The target is the Gp37 protein.

Target sequence: MEQTLCQLIDFLKEKMPSLSVIDEDYGQLENIEDEDTDMYPLTFPAVLIEEAQTEWSDIGQLAQKGTCRLRIRLIIDCYDDTHATSGTTQAVRERNEMRHQLHQLLQGACLGTDAPLIRKSSKFFTWKHGIKVYEMMYECTVSEMVKETRMVQKPSLRVKMGVKV

Starting binder sequence: GSEEEAREARRLRKQLRYAEVVEKHLDKLGPDAKPQKNQFPRHLLSIRILRQLIEIYEEAGKERMADIFREILAEKEAAQ

Co-folded model of the target and the binder:
């Protein structure tokens, strides 16, 4: 998953240069008012990515499949942007365009995973002081094999080929 | 007192770091890019802090940054 996170950050930096911050989510929004934190400054627009829970299941021969969930937040400060003119509709359009662009880039992307990212849920909410948050949950899969060296030296394919010849 | 002065200094240093991030981003976007008010968590920018930031950036000759903080300051003063 760390490789997927790095690839995702690099991908978004390339495809959405208007994003001021693209980073792993380690609580930057929740701690935005903390005067003593040394966290990286959360300027806007930002994308924060959390590697949420991975659920593992067995797929035979000690191999496992992981169903990984990524929480991806697009964060925009819209505090008082629209009251001076009739710009509320334009601000909403610009936010929606950015959210749509982000989803279009993520949906179906294979960034070091066995299956593409697929959005499973989304919600929109206002954080304190008018900060807008578009939160989306994506799901992908990874696989992990336990020690290739446990396999026997005589694979069954050789037995079948012996019959042919 | 001196504890209050220390808190104000920390707040200013934090906001200078925010301004630096915005500057780096503007440099990537090109010479015609202008900072936007909504790039900053503006609720953290008190009138006192904004005046200090304006002075700092004016003295540094960084007019794009001074301009955006003047714009935010005007917005906050109008809302008083």
């Amino acid at each position: 998953m760390e490789q997927t996170l790095c690839q995702l950050i690099d991908f978004l930096k390339e495809k959405m240069p208007s994003l001021s911050v693209i980073d792993e989510d380690y609580g930057q929004l929740e701690n935005i008012e903390d005067e003593d934190t040394d966290m990286y400054p959360l300027t806007f627009p930002a994308v924060l990515i959390e590697e949420a829970q991975t659920e593992w299941s067995d797929i035979g021969q000690l191999a496992q499949k992981g169903t990984c969930r990524l929480r991806i937040r697009l964060i925009i400060d819209c505090y008082d942007d629209t009251h001076a003119t009739s710009g509320t509709t334009q601000a909403v359009r610009e936010r929606n365009e950015m959210r749509h662009q982000l989803h279009q880039l993520l949906q179906g992307a294979c960034l070091g995973t066995d299956a593409p990212l697929i959005r499973k849920s989304s919600k929109f909410f206002t954080w304190k002081h008018g900060i807008k948050v578009y939160e989306m949950m994506y799901e992908c899969t990874v696989s992990e094999m336990v020690k290739e060296t446990r396999m026997v030296q005589k694979p069954s394919l050789r037995v079948k080929m012996g019959v042919k010849v | 007192g001196s504890e209050e002065e220390a808190r104000e200094a920390r707040r200013l240093r934090k906001q200078l770091r925010y301004a630096e991030v915005v500057e780096k981003h503007l440099d990537k976007l090109g010479p015609d890019a202008k900072p936007q008010k909504n790039q900053f968590p503006r609720h953290l920018l008190s009138i006192r802090i904004l005046r200090q930031l304006i002075e700092i950036y004016e003295e540094a000759g960084k007019e794009r940054m001074a301009d955006i903080f003047r714009e935010i300051l005007a917005e906050k003063e109008a809302a008083q």

All structures and outcomes here are computed rather than measured, with each effect judged by comparing how a prediction model rates the interfaces.

## Trial 1: Arg17 and His43

Binder Arg17 forms a salt bridge with target Asp38, hydrogen-bonds to the Met39 backbone and rests on Pro41, while binder His43 lies against target Glu33 and His129. What follows from Arg17 to Asn with His43 to Thr?

Prediction: Binding is much weaker, and the model cannot place the binder reliably. Shorter side chains may fail to reach these partners, though neither mutation is isolated.

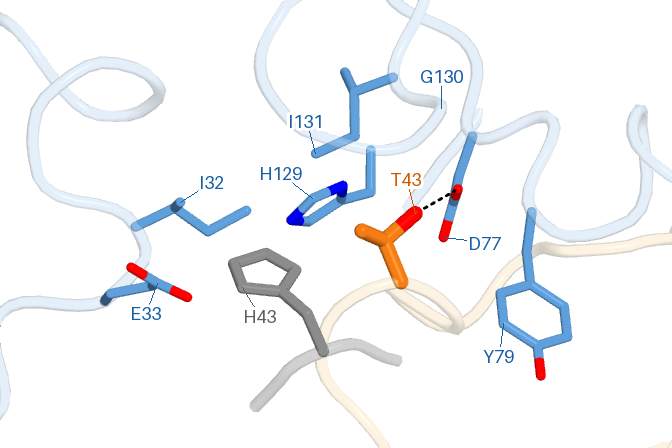
His43 to Thr near target Glu33 and His129, with the old side chain gray, the new one orange and target residues blue. Here and below, any dashes link polar atoms that lie close in one sampled model; the text goes by what most predictions agree on, which may be fewer bonds.

## Trial 2: Arg11 and Gln39

Binder Arg11 pairs with target Glu35, and binder Gln39 touches target Phe44, sharing a backbone hydrogen bond with it. How do Arg11 to Gln and Gln39 to Met fare together?

Prediction: Binding is stronger, and both mutations enter the parent sequence. Met39 keeps the backbone bond. Gln11 only grazes Glu35, but binder Arg10 takes over the salt bridge, perhaps making Arg11 dispensable.

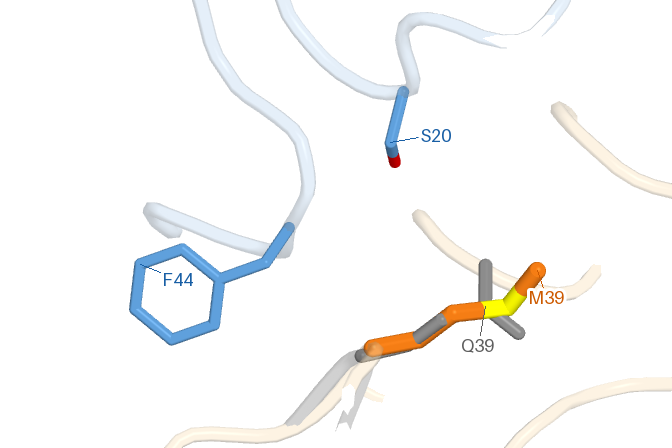
Gln39 to Met beside target Ser20 and Phe44.

## Trial 3: His43

In the parent sequence, His43 hydrogen-bonds to target Glu33 and leans on His129. What does His43 to Gln do?

Prediction: Much weaker binding results. Gln43 still meets His129 but bonds to target Tyr79 instead of Glu33. A flexible amide seems a poor substitute for the ring.

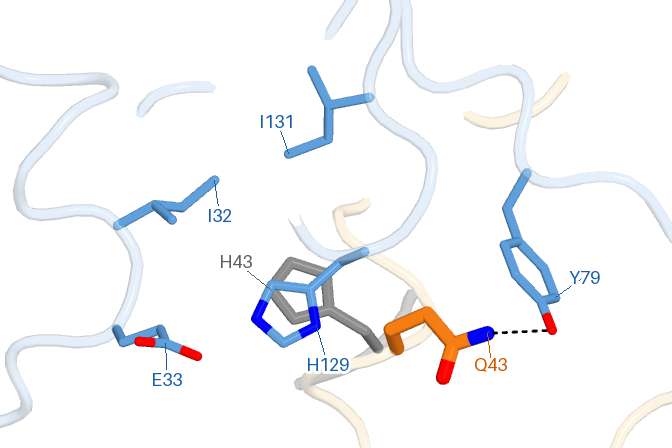
His43 to Gln among target Glu33, Tyr79 and His129.

## Trial 4: Met39

Binder Met39, in the loop, bonds backbone to backbone with target Phe44. What comes of Met39 to Pro?

Prediction: Binding is weaker. The backbone bond survives, and binder His25 gains bonds to the backbone of target Pro17 and Leu19, so contacts do not explain the decline. Proline may constrain the loop unfavorably.

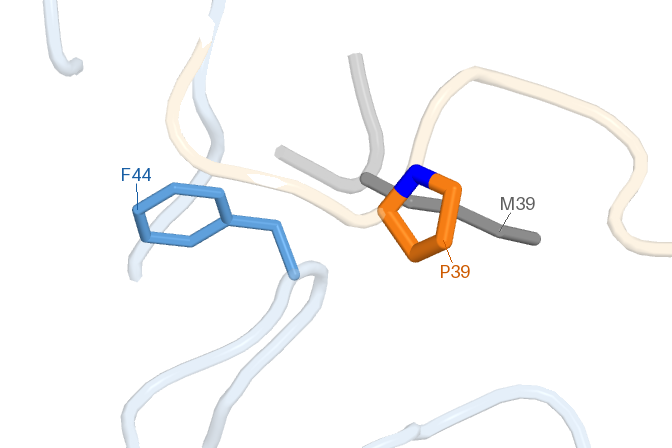
Met39 to Pro beside target Phe44.

## Trial 5: Val21

Binder Val21, on the first helix, nestles against target Tyr40, Pro41 and Thr43. How does Val21 to Pro affect binding?

Prediction: It becomes much weaker, with no dependable model of the complex. Proline lacks the backbone hydrogen that a helix needs, so it probably distorts this binding surface.

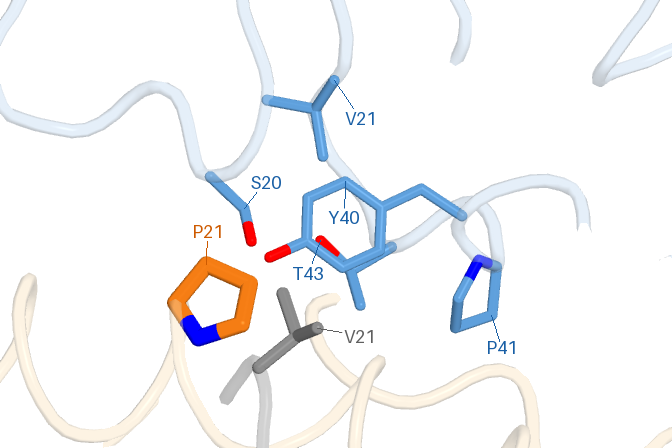
Val21 to Pro facing target Tyr40, Pro41 and Thr43.

## Trial 6: Gln15

Binder Gln15, also on the first helix, has no consistent contact with the target. What happens with Gln15 to Met?

Prediction: Stronger binding carries this mutation into the parent sequence. Met15 makes no lasting contact either, but binder Tyr18 gains a hydrogen bond to the target Leu42 backbone. The benefit is probably indirect, perhaps through a better-seated helix.

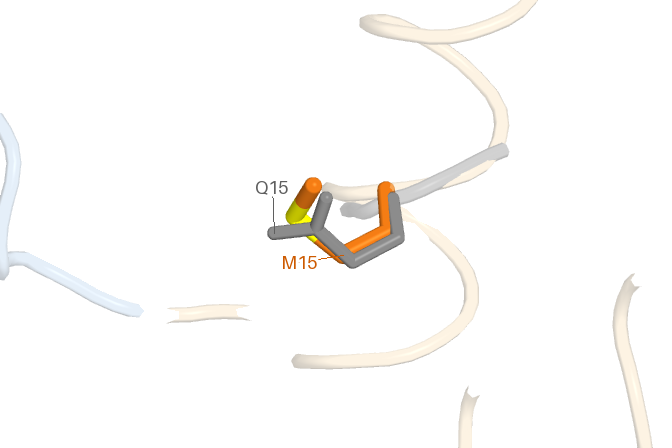
Gln15 to Met, with no target residue close enough to draw.

## Trial 7: Pro41

The binder's loop residue Pro41 sits against target Ile32 and Phe44. What is the effect of Pro41 to Phe?

Prediction: Binding is weaker. Phe41 additionally reaches target Glu33, His129 and Ile131, but binder Arg42 loses its salt bridge to Asp77, and binder Tyr18 and His25 lose hydrogen bonds. The larger ring may shift the whole binder.

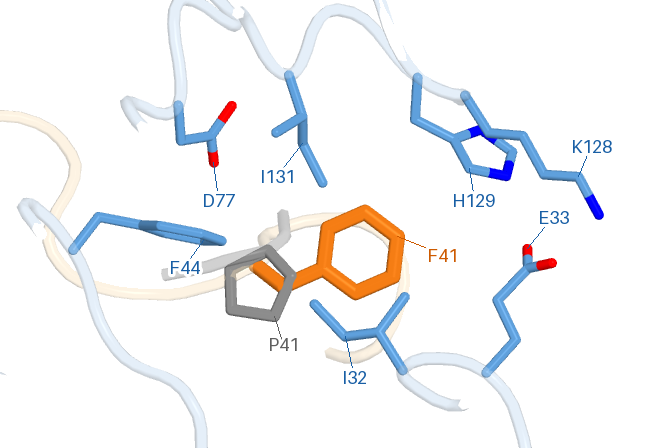
Pro41 to Phe among target Ile32, Phe44, His129 and Ile131.

## Trial 8: Val21

Binder Val21 fills the space beside target Tyr40, Pro41 and Thr43. What about Val21 to Trp?

Prediction: Binding is far weaker, and no convincing arrangement emerges. Tryptophan is likely too bulky where the helix lies so close to the target.

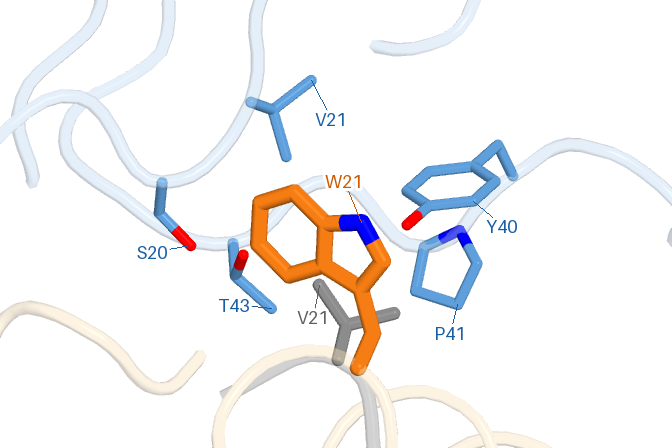
Val21 to Trp, overlaid on the parent's pose near target Tyr40, Pro41 and Thr43.

## Trial 9: Val21 and Phe40

Binder Val21 has those same partners, while binder Phe40 only brushes target Phe44 and Asp77. Where do Val21 to Ala and Phe40 to His lead?

Prediction: They give much weaker binding. His40 remains peripheral, Ala21 no longer reaches Thr43, and binder Tyr18 and His25 lose hydrogen bonds. Alanine may underfill the site, although His40 could also contribute.

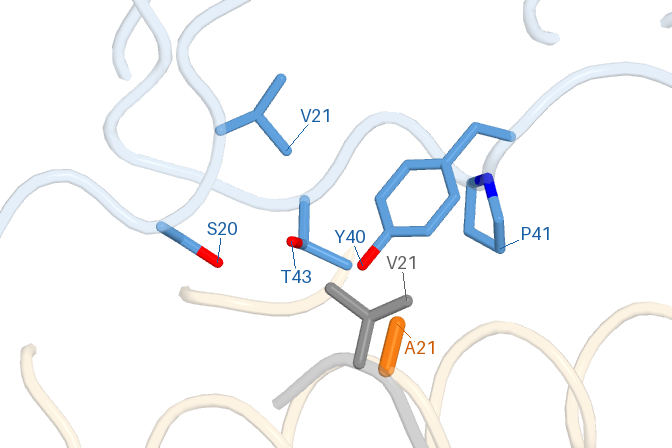
Val21 to Ala opposite target Tyr40, Pro41 and Thr43.

## Trial 10: Asn38 and His43

Binder Asn38 touches target Asp77, and binder His43 engages Glu33 and His129. What do Asn38 to Arg and His43 to Gln produce?

Prediction: Binding is much weaker. Arg38 extends along target Asp77, Cys78 and Tyr79, but binder Arg42 loses its bridge to Asp77, and Gln43 lacks the Glu33 hydrogen bond. Gln43 alone was already very costly, so Arg38's own effect is unclear.

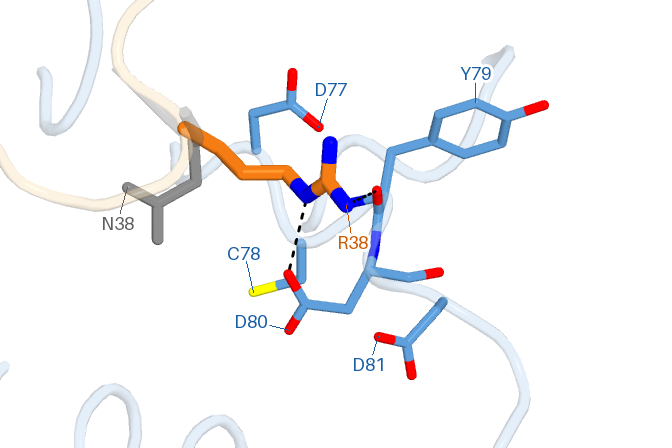
Asn38 to Arg alongside target Asp77, Cys78 and Tyr79.

## Trial 11: Lys28 and Ile68

Neither Lys28 on the binder's first helix nor Ile68 on its third regularly touches the target. How do Lys28 to Arg and Ile68 to Ala turn out?

Prediction: The pair makes binding weaker. Arg28 skims target Leu19 and Ser20, Ala68 stays clear, and binder Tyr18 loses its bond to Leu42. Trimming isoleucine might loosen the binder's fold, but the effects cannot be separated.

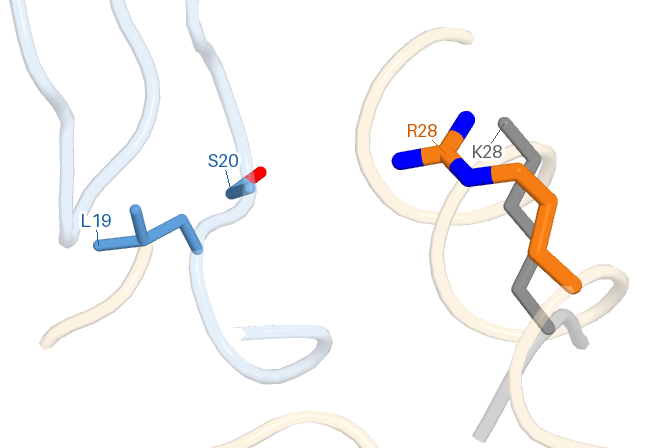
Lys28 to Arg near target Leu19 and Ser20.

## Trial 12: Lys14 and Leu44

Binder Lys14 hydrogen-bonds to the backbone of target Ile32 and Asp34, and binder Leu44 rests on Ile32 and Glu33. What results from Lys14 to Tyr with Leu44 to Gly?

Prediction: Binding is far weaker, and the binder's placement is uncertain. Tyrosine cannot mimic lysine's charged tip, and glycine has no side chain to pack, so either could be responsible.

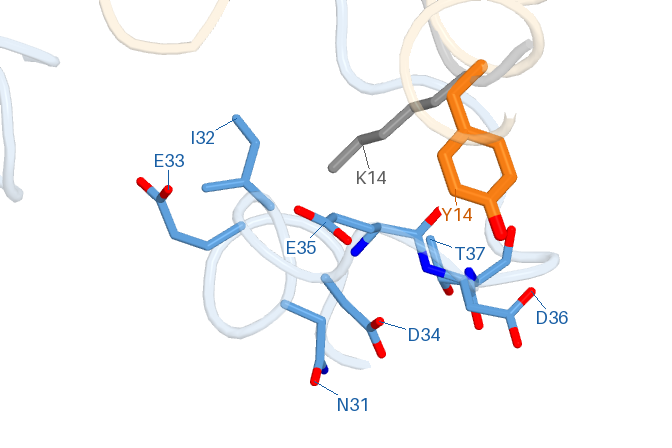
Lys14 to Tyr, overlaid on the parent's pose near target Ile32 and Asp34.

## Trial 13: His25

Binder His25 bonds to the target Ser18 backbone and lies against Ser18 and Ser20. How does His25 to Tyr compare?

Prediction: Binding is much weaker, although Tyr25 keeps these contacts. Along the helix, binder Arg7, Tyr18 and Leu29 lose contacts with target Glu35, Leu42 and Pro17, respectively, suggesting that the longer side chain displaces it.

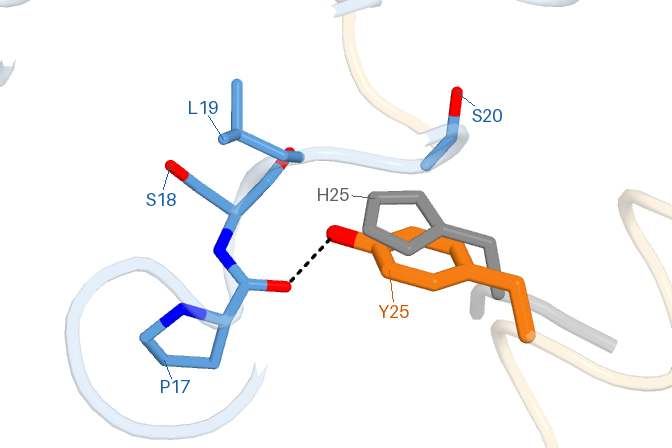
His25 to Tyr beside target Ser18 and Ser20.

## Trial 14: Met39 and His43

Binder Met39 holds target Phe44 through its backbone, and binder His43 meets Glu33 and His129. What happens with Met39 to Gln plus His43 to Phe?

Prediction: Weaker binding follows. Gln39 keeps the backbone bond and adds a hydrogen bond to target Ser20. Phe43 lies against Ile32, Glu33 and His129 but cannot hydrogen-bond to Glu33. That loss may matter, though neither mutation is isolated here.

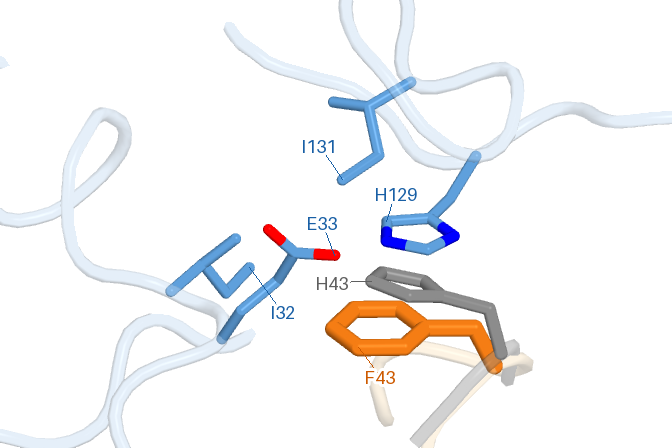
His43 to Phe among target Ile32, Glu33 and His129.

## Trial 15: Leu44

The binder's Leu44 covers target Ile32 and Glu33. What does Leu44 to Trp bring?

Prediction: Binding is far weaker. Trp44 also reaches target His129 and Ile131, but binder Pro41 leaves Ile32, His43 loses its bond to Glu33, and Tyr18 loses its bond to Leu42. The large ring probably crowds its loop neighbors.

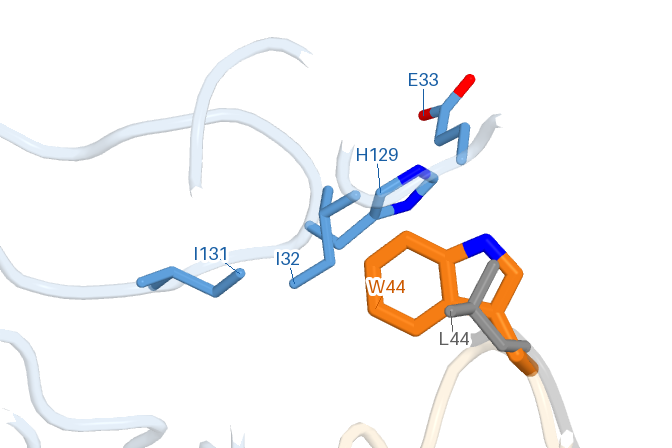
Leu44 to Trp against target Ile32, Glu33, His129 and Ile131.

## Trial 16: Met39

Binder Met39's one steady contact is the backbone bond with target Phe44. What does Met39 to Gln do alone?

Prediction: Binding is weaker. Gln39 keeps that bond and touches Phe44, while binder His25 shifts its bonding from target Ser18 to Pro17 and Leu19, and binder Leu29 leaves Pro17. Methionine therefore probably contributed in trial 2, and Gln39 may account for much of the decline in trial 14.

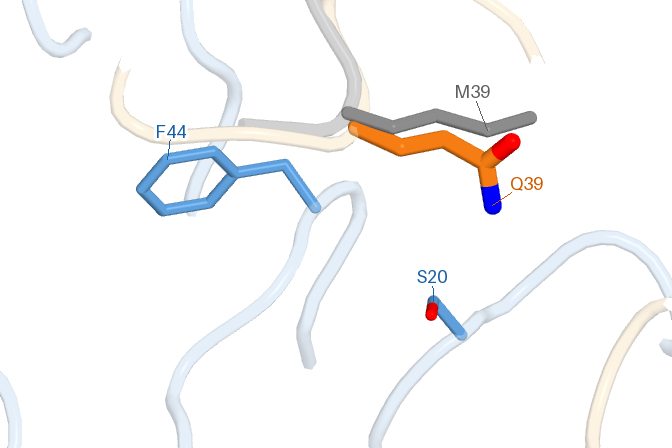
Met39 to Gln near target Ser20 and Phe44.

## Trial 17: His43

Binder His43 bonds to the acidic target Glu33 while resting on His129. How does His43 to Arg fare?

Prediction: Binding is much weaker, with no trustworthy placement of the binder. Despite its complementary charge, arginine may be too long and flexible for a site that seems to suit a compact ring.

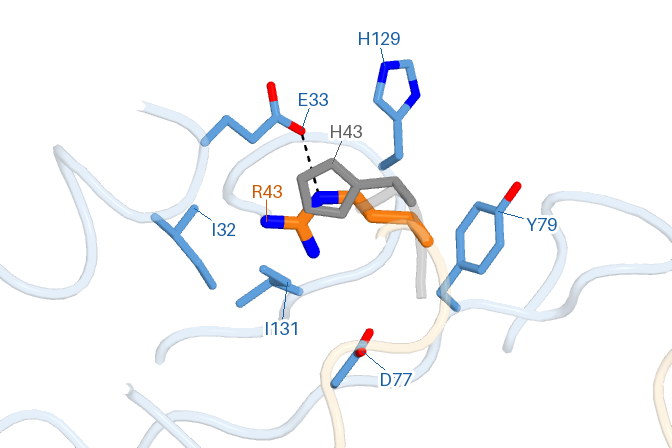
His43 to Arg near target Glu33, Tyr79 and His129.

## What the target wants

The best design comes from trial 6 and carries Arg11 to Gln, Gln15 to Met and Gln39 to Met. Its interface is confidently modelled, and its predicted binding is much stronger than that of the starting design.

Final binder sequence: GSEEEAREARQLRKMLRYAEVVEKHLDKLGPDAKPQKNMFPRHLLSIRILRQLIEIYEEAGKERMADIFREILAEKEAAQ

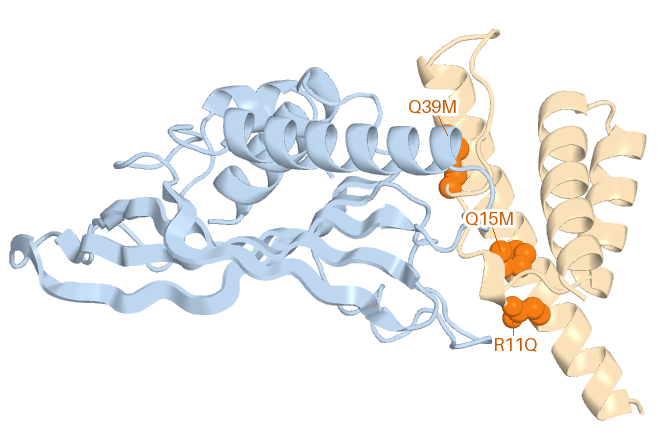
The final complex, with the target pale blue, the binder pale orange and side chains that differ from the start as orange spheres.

On the binder's first helix, the predictions favor a compact hydrophobic Val21 against target Tyr40, Pro41 and Thr43, histidine at 25 beside target Ser18, and methionine at 15, away from direct contact. The model also uses binder Arg10 to pair with target Glu35, and Lys14, Arg17 and Tyr18 to hydrogen-bond to target backbone, though none of these four is tested alone.

In the binder's loop, the predictions favor methionine at 39 and the modestly sized Pro41 and Leu44 over target Ile32. They also favor His43, which combines a ring against target His129 with a hydrogen bond to Glu33. Binder Arg42, never mutated, supplies positive charge to target Asp77 and Asp80.

The predictions argue against proline at binder positions 21 and 39, larger aromatics at 21, 25, 41 and 44, and glutamine or arginine at 43. Extra contacts from a bigger side chain repeatedly come at the expense of existing ones, so preserving the fit of helix and loop together appears to matter most.